The binder, a nanobody, covers a patch of helices and adjoining loops on a VRR-NUC domain containing protein, a surface that mixes aromatic, aliphatic and polar side chains. Every structure here is computed, and every binding outcome is inferred from those models, with nothing measured.

Target: MATLTDVVPTEHFEQREFVKWFRQTYHGVRIFAVPNGGARSIATAARLKAEGVCSGVPDLFIPAWKLWVEMKRQKGGVVSAEQKDWIAYLESVGYKTMVCKGAEDAKNKIMNLQQTS

Starting nanobody: QVQLQESGGGLVQAGGSLRLSCVASGRTIEDDSVVWFRQAPGKERKFVAAILKSNTRYAESVKGRFTISRDNAKNTVHLQMNSLKPEDTAVYYCHSLDIRAPRAYWGKGTQVTVSS

Modelled complex:
């Protein structure tokens, strides 16, 4: 008998659950999303690009920690070439990045952040 | 060296109360975000309550029953747990985080067991 446990939640679902948990848990630490993905009309995409939206920028930023977070599905998520390029750039200029496979992975990584001097 | 030490756990009957304490040494936690998590066997750690300055947050399952507070003179955060239920059974962990930097500290946990 096949089970429904093979259904993998969307990135949107994972990001929403993670942000809700983060804001509740660390309510004094700000987090915001960069709206750089999703399906768009040609006209909407052109307007946003002209306004500075870039493909591949990580989904979430935590300014106080200089930490960018890329959210992927638990399984089957792929980091695109544009995303890899952005991650490399951000690290080269002093930011930290993480790629998370679902909300639970993200929560665990956040809760276990290592101290830096 | 920063250390967090939880205390006040134990065995209690449903409907009873416990008061947990988290005492910090090696760092003043007055300006940290201090969070209680709990972990039942085989489950992930779950948010219970948080305090930053005087601002508090609670998991929906504990609102009205649990109260988080701080005693800055003793570098301590408390969790008053009233109207305890068997589903509150867990190891309770104190977590302190400097909100300006990704420096997070964990206690070793204190067991709370609520019998029916």
């Amino acid at each position: 008998m096949a089970t429904l446990t093979d259904v993998v939640p969307t990135e949107h679902f994972e990001q929403r659950e993670f942000v809700k948990w983060f804001r509740q848990t660390y309510h004094g630490v700000r987090i915001f999303a960069v709206p750089n993905g999703g399906a768009r009309s040609i006209a909407t995409a052109a307007r946003l690009k002209a306004e500075g939206v870039c493909s591949g920028v990580p989904d979430l930023f935590i300014p106080a920690w200089k930490l960018w977070v890329e959210m992927k599905r638990q399984k089957g998520g792929v980091v695109s070439a544009e995303q890899k390029d952005w991650i490399a750039y951000l690290e080269s200029v002093g930011y930290k990045t993480m790629v998370c496979k679902g909300a639970e992975d993200a929560k665990n990584k956040i809760m276990n952040l290592q101290q830096t001097s | 060296q920063v250390q967090l030490q939880e205390s006040g756990g134990g065995l209690v009957q449903a409907g009873g109360s416990l008061r947990l304490s988290c005492v910090a040494s090696g760092r003043t936690i007055e300006d940290d975000s201090v969070v209680w998590f709990r972990q039942a066997p085989g489950k992930e750690r779950k948010f219970v309550a948080a305090i930053l300055k005087s601002n508090t947050r609670y998991a929906e399952s504990v609102k009205g029953r649990f109260t988080i507070s701080r005693d800055n003179a003793k570098n301590t955060v408390h969790l008053q747990m009233n109207s305890l239920k068997p589903e509150d059974t867990a190891v309770y962990y104190c977590h302190s985080l400097d909100i300006r930097a990704p420096r997070a500290y964990w206690g070793k946990g204190t067991q709370v067991t609520v019998s029916s």

Numbering runs sequentially along each chain and follows no antibody scheme. Mutations are always in the binder, and each candidate is compared with the reference, the best design so far.

## Candidate 1

Problem: Is N55Y predicted to improve on the reference?

Solution: No, it is a step backward. Asn55 in CDR2 rests against the target's His27 and hydrogen-bonds to it through its backbone. With tyrosine, no reliable binding arrangement emerges, perhaps because the ring is too bulky.

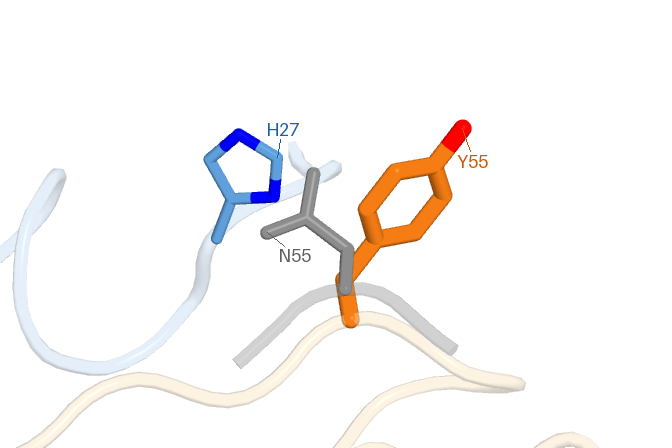
N55Y beside target His27, with the old side chain gray, the new one orange and target residues blue. Throughout, dashed lines are the polar contacts of just the one model drawn; the text follows the consensus of the predictions, so the two can differ.

## Candidate 2

Problem: What is the predicted effect of S33T on binding?

Solution: Neutral. Ser33 in CDR1 only grazes the target's Thr25. Threonine hydrogen-bonds to the backbone of target His27, and binder Leu52 settles against that histidine, but the extra contacts bring no clear advantage.

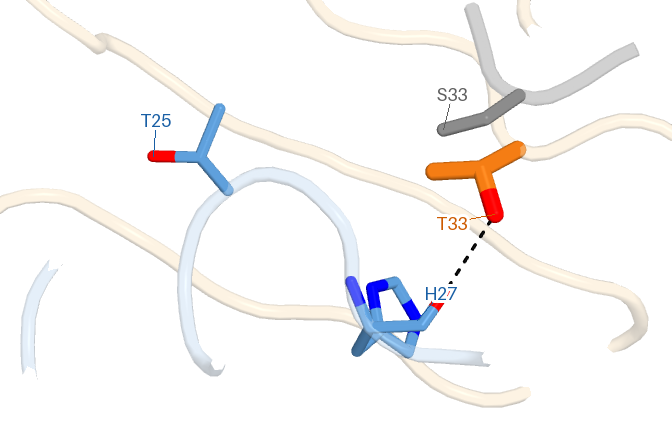
S33T with target Thr25 and His27.

## Candidate 3

Problem: Is N55T expected to help binding, or is it a liability?

Solution: Neither. Threonine keeps both the backbone hydrogen bond and the packing with target His27, although binder Phe37 loses touch with target Thr25. Position 55 seems to accept compact polar residues more readily than a ring.

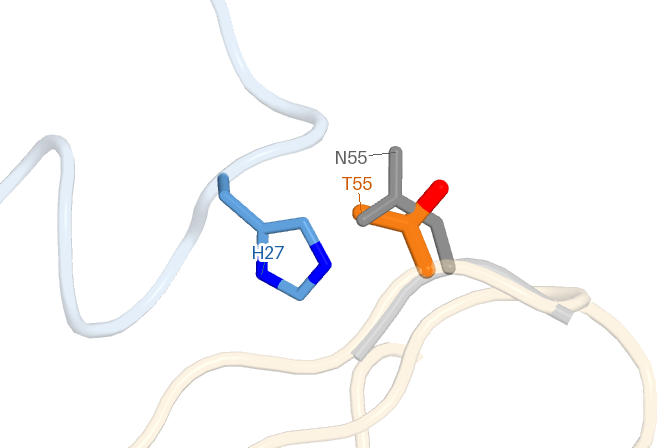
N55T with target His27.

## Candidate 4

Problem: Does P102V favour or disfavour predicted binding?

Solution: It strongly disfavours it. Pro102 in CDR3 lies against the target's Trp65 and Leu113, whereas the valine variant cannot be placed with confidence. Both residues are nonpolar, so proline's shape or its restraint on the loop probably matters.

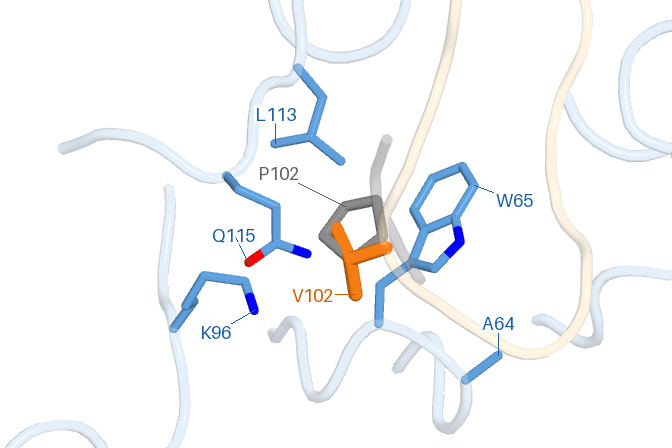
P102V with target Ala64, Trp65, Lys96, Leu113 and Gln115.

## Candidate 5

Problem: Does R100S strengthen the binder's modelled hold?

Solution: No, it weakens it. Arg100 in CDR3 merely brushes target Ala64 and Trp65, and serine makes no lasting contact. Binder Tyr58 also loses its backbone hydrogen bond to target Gln24, suggesting an indirect effect on how the nanobody sits.

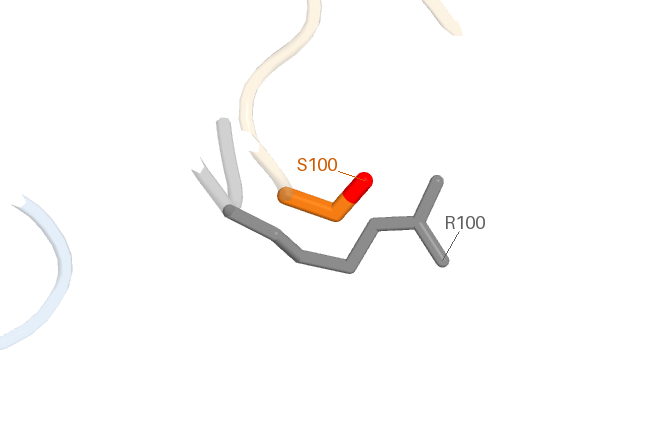
R100S, with no target residue near enough to draw.

## Candidate 6

Problem: Is the I99W variant a predicted improvement?

Solution: No, it falls behind. Ile99 in CDR3 makes a hydrophobic contact with the target's Val29. Tryptophan leaves the docking uncertain, possibly because its broad indole cannot fit against this loop.

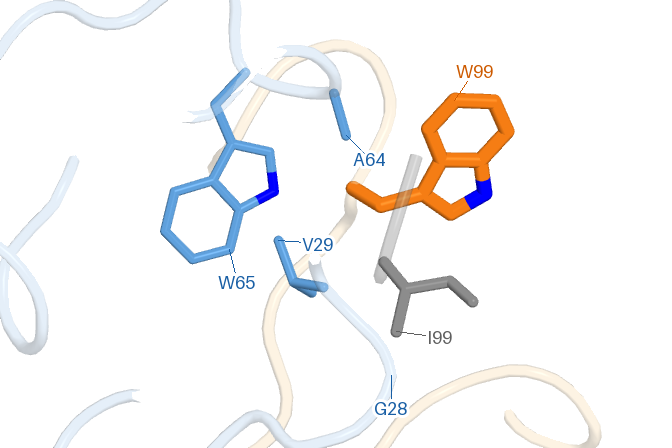
I99W with target Gly28, Val29, Ala64 and Trp65.

## Candidate 7

Problem: What effect is A101V expected to have on binding?

Solution: A neutral one. Ala101 in CDR3 skims target Trp65, and valine skims Ala64 as well. Such light contact probably buries too little of the added nonpolar surface to matter.

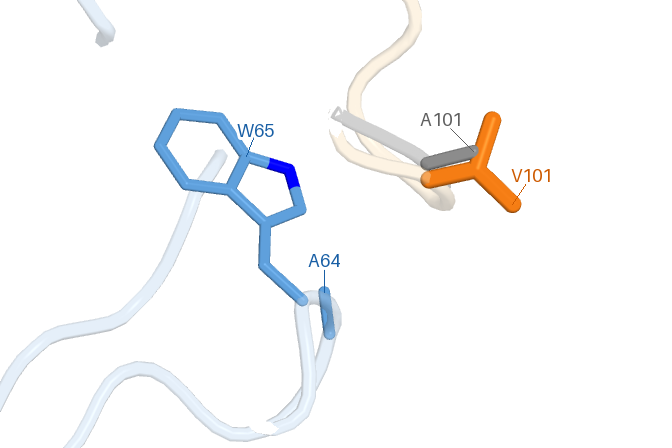
A101V with target Ala64 and Trp65.

## Candidate 8

Problem: For predicted binding, is H95F an asset or a liability?

Solution: A large liability. His95 in CDR3 both presses against the target's Tyr26 and hydrogen-bonds to it. Phenylalanine yields no dependable complex, which suggests the site prefers a smaller, polar ring.

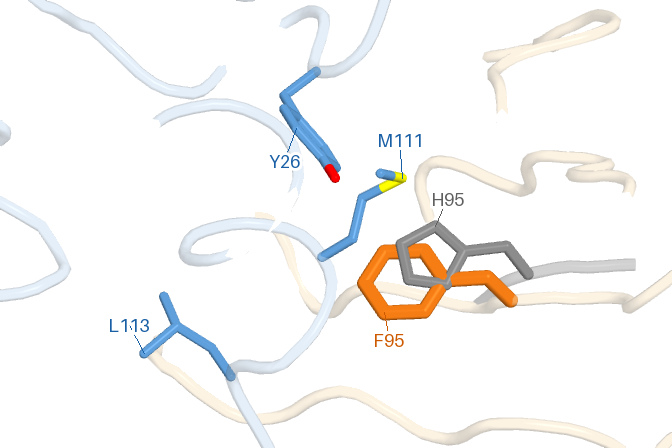
H95F with target Tyr26, Met111 and Leu113.

## Candidate 9

Problem: Do the models favour or disfavour L97D for binding?

Solution: They disfavour it heavily. Leu97 in CDR3 nestles against target Tyr26 and Trp65, and with aspartate the binder finds no convincing position. Burying a charge beside these aromatic rings is probably costly.

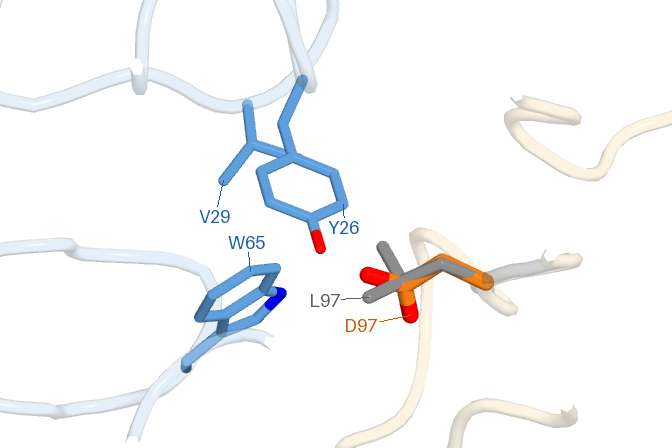
L97D, laid onto the earlier design's pose, with target Tyr26, Val29 and Trp65.

## Candidate 10

Problem: Is Y58F predicted to tighten the hold on the target?

Solution: No, binding stays roughly where it is. Tyr58 in CDR2 hydrogen-bonds to target Gln24 through its backbone, and phenylalanine does the same. The hydroxyl appears dispensable.

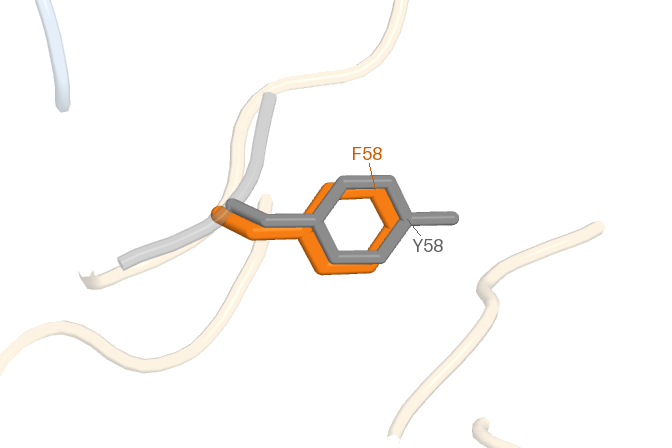
Y58F, with no target residue within drawing range.

## Candidate 11

Problem: Would R57N be expected to outperform the reference?

Solution: Yes, it is an improvement. Arg57 in CDR2 hydrogen-bonds to the backbone of target Arg23 and leans on His27. Asparagine keeps the His27 contact and bonds to the backbone of Gln24 instead. A shorter side chain without positive charge may sit more easily near Arg23. This candidate becomes the reference.

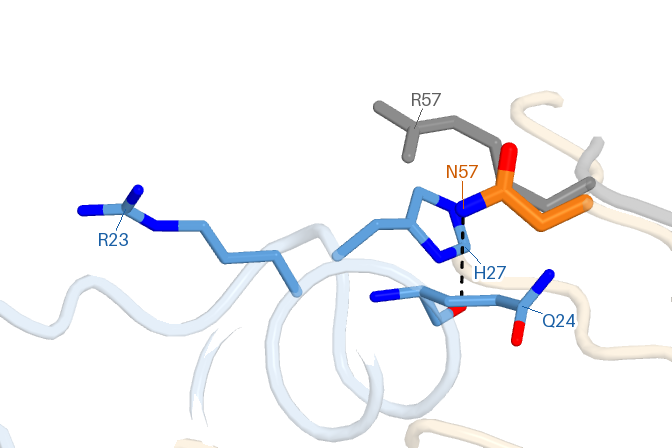
R57N with target Arg23, Gln24 and His27.

## Candidate 12

Problem: What does I99T do to predicted binding?

Solution: The effect is negative. In this reference, Ile99 contacts target Val29 and makes a backbone hydrogen bond to Trp65. Threonine only grazes Gly28, Val29 and Ala64. Binder Phe37 and Asn57 also lose their packing on target Trp21 and His27, respectively, so the interface seems to loosen more widely.

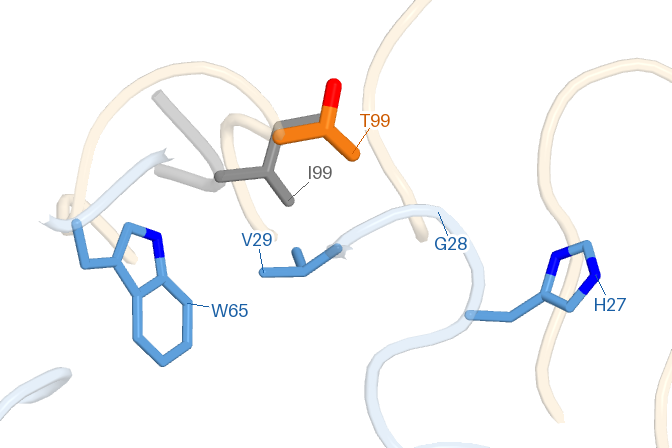
I99T with target His27, Gly28, Val29 and Trp65.

## Candidate 13

Problem: Does A104F improve modelled binding or hinder it?

Solution: It improves binding. Ala104 in CDR3 offers just a backbone-to-backbone hydrogen bond with target Leu113. Phenylalanine lies against Trp65, Leu113 and Gln114, and its backbone bonds to Gln115. Binder Arg45 now reaches target Met111, and binder Ile99 reaches Gly28.

The newly covered surface probably outweighs the losses: binder Phe37 leaves target Trp21, while target His27 loses its bond to Asn55 and its packing with Asn57. The reference becomes R57N/A104F.

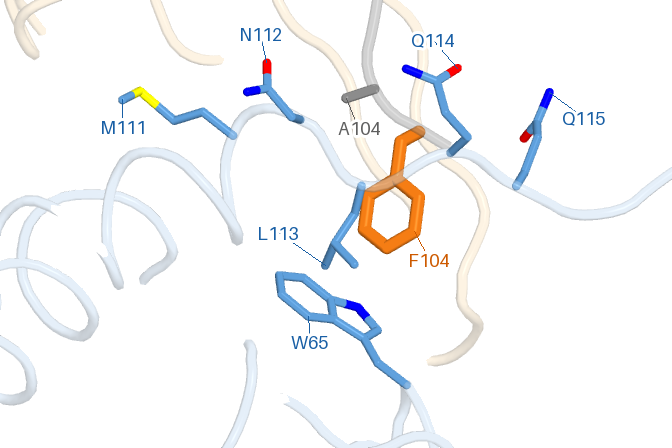
A104F with target Trp65, Met111, Asn112, Leu113, Gln114 and Gln115.

## Candidate 14

Problem: With Phe104 present, does I99T favour or disfavour predicted binding?

Solution: It does neither. Isoleucine and threonine now both rest on target Gly28 and Val29. Phe104 may steady CDR3 enough for the smaller residue to stay in place, so the same mutation can fare differently in a new background.

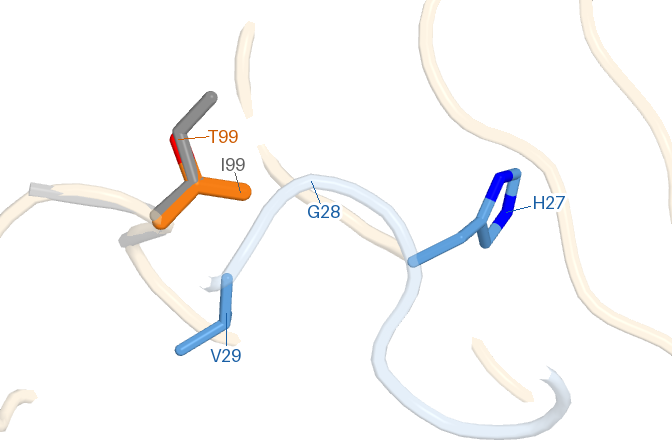
I99T with target His27, Gly28 and Val29.

## Candidate 15

Problem: Does N57D give a stronger predicted grip?

Solution: No, the grip is about the same. Asn57 bonds to the backbone of target Gln24, while aspartate bonds to Gln24 and packs against it and His27. Binder Ser33 gains a bond to the His27 backbone and Leu97 meets target Trp65, but binder His95 loses its bond to target Tyr26. These changes may cancel.

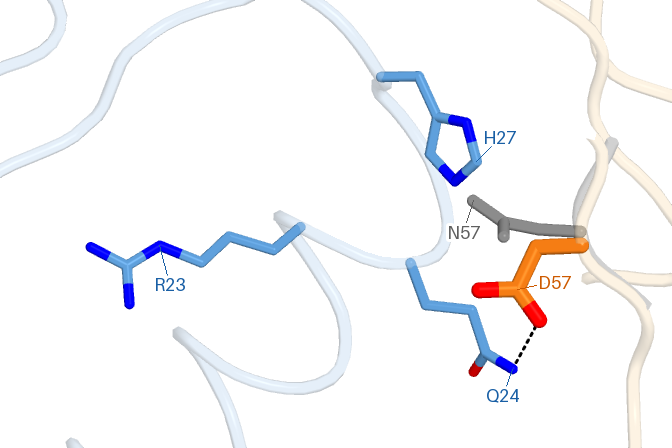
N57D with target Arg23, Gln24 and His27.

## Candidate 16

Problem: Is L97A predicted to be an advance on the reference?

Solution: Yes, it is. Leu97 touches target Tyr26 here, and alanine preserves that contact. Binder Asp98 and Ala101 gain backbone hydrogen bonds to target Trp65, and binder Phe37 returns to Trp21. A smaller residue that, unlike aspartate, stays nonpolar may let CDR3 settle closer. The mutation is kept.

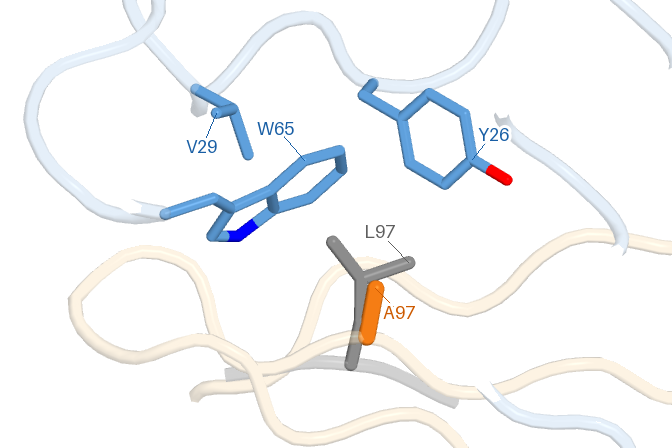
L97A with target Tyr26, Val29 and Trp65.

## What this target wants

The best design overall is R57N/L97A/A104F. It is predicted to bind far better than the starting nanobody, with a confidently modelled interface.

Final sequence: QVQLQESGGGLVQAGGSLRLSCVASGRTIEDDSVVWFRQAPGKERKFVAAILKSNTNYAESVKGRFTISRDNAKNTVHLQMNSLKPEDTAVYYCHSADIRAPRFYWGKGTQVTVSS

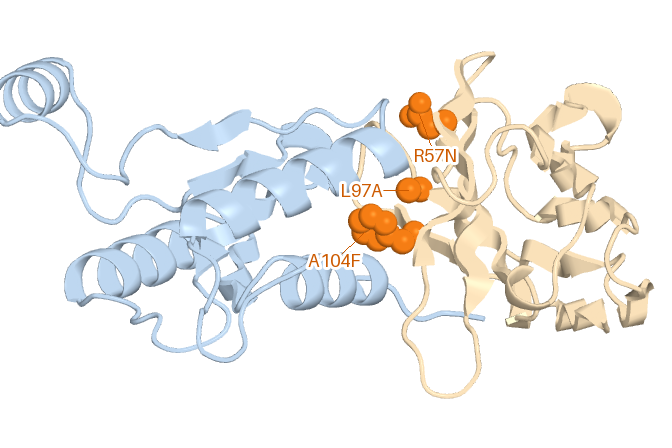
The whole final complex, target pale blue and binder pale orange, with side chains that differ from the start as orange spheres.

The predictions favour CDR3 coverage of the target's aromatic and aliphatic surface: histidine at 95 and a small nonpolar residue at 97 against Tyr26, proline at 102 against Trp65, and phenylalanine at 104 across Trp65, Leu113 and Gln114. Isoleucine suits position 99 beside target Gly28 and Val29, with threonine matching it only once Phe104 is present.

In CDR2, the models favour compact polar residues facing target Gln24 and His27: asparagine or threonine at 55, and asparagine or aspartate at 57. Framework residues Phe37, Arg45, Phe47 and Trp106, never varied here, together cover target Trp21, Gln24, Thr25 and Met111. Binder positions 33, 58 and 101 tolerate the conservative changes tried.

The predictions argue against large rings at binder positions 55 and 99, phenylalanine at 95, aspartate at 97, serine in place of Arg100 and valine in place of Pro102.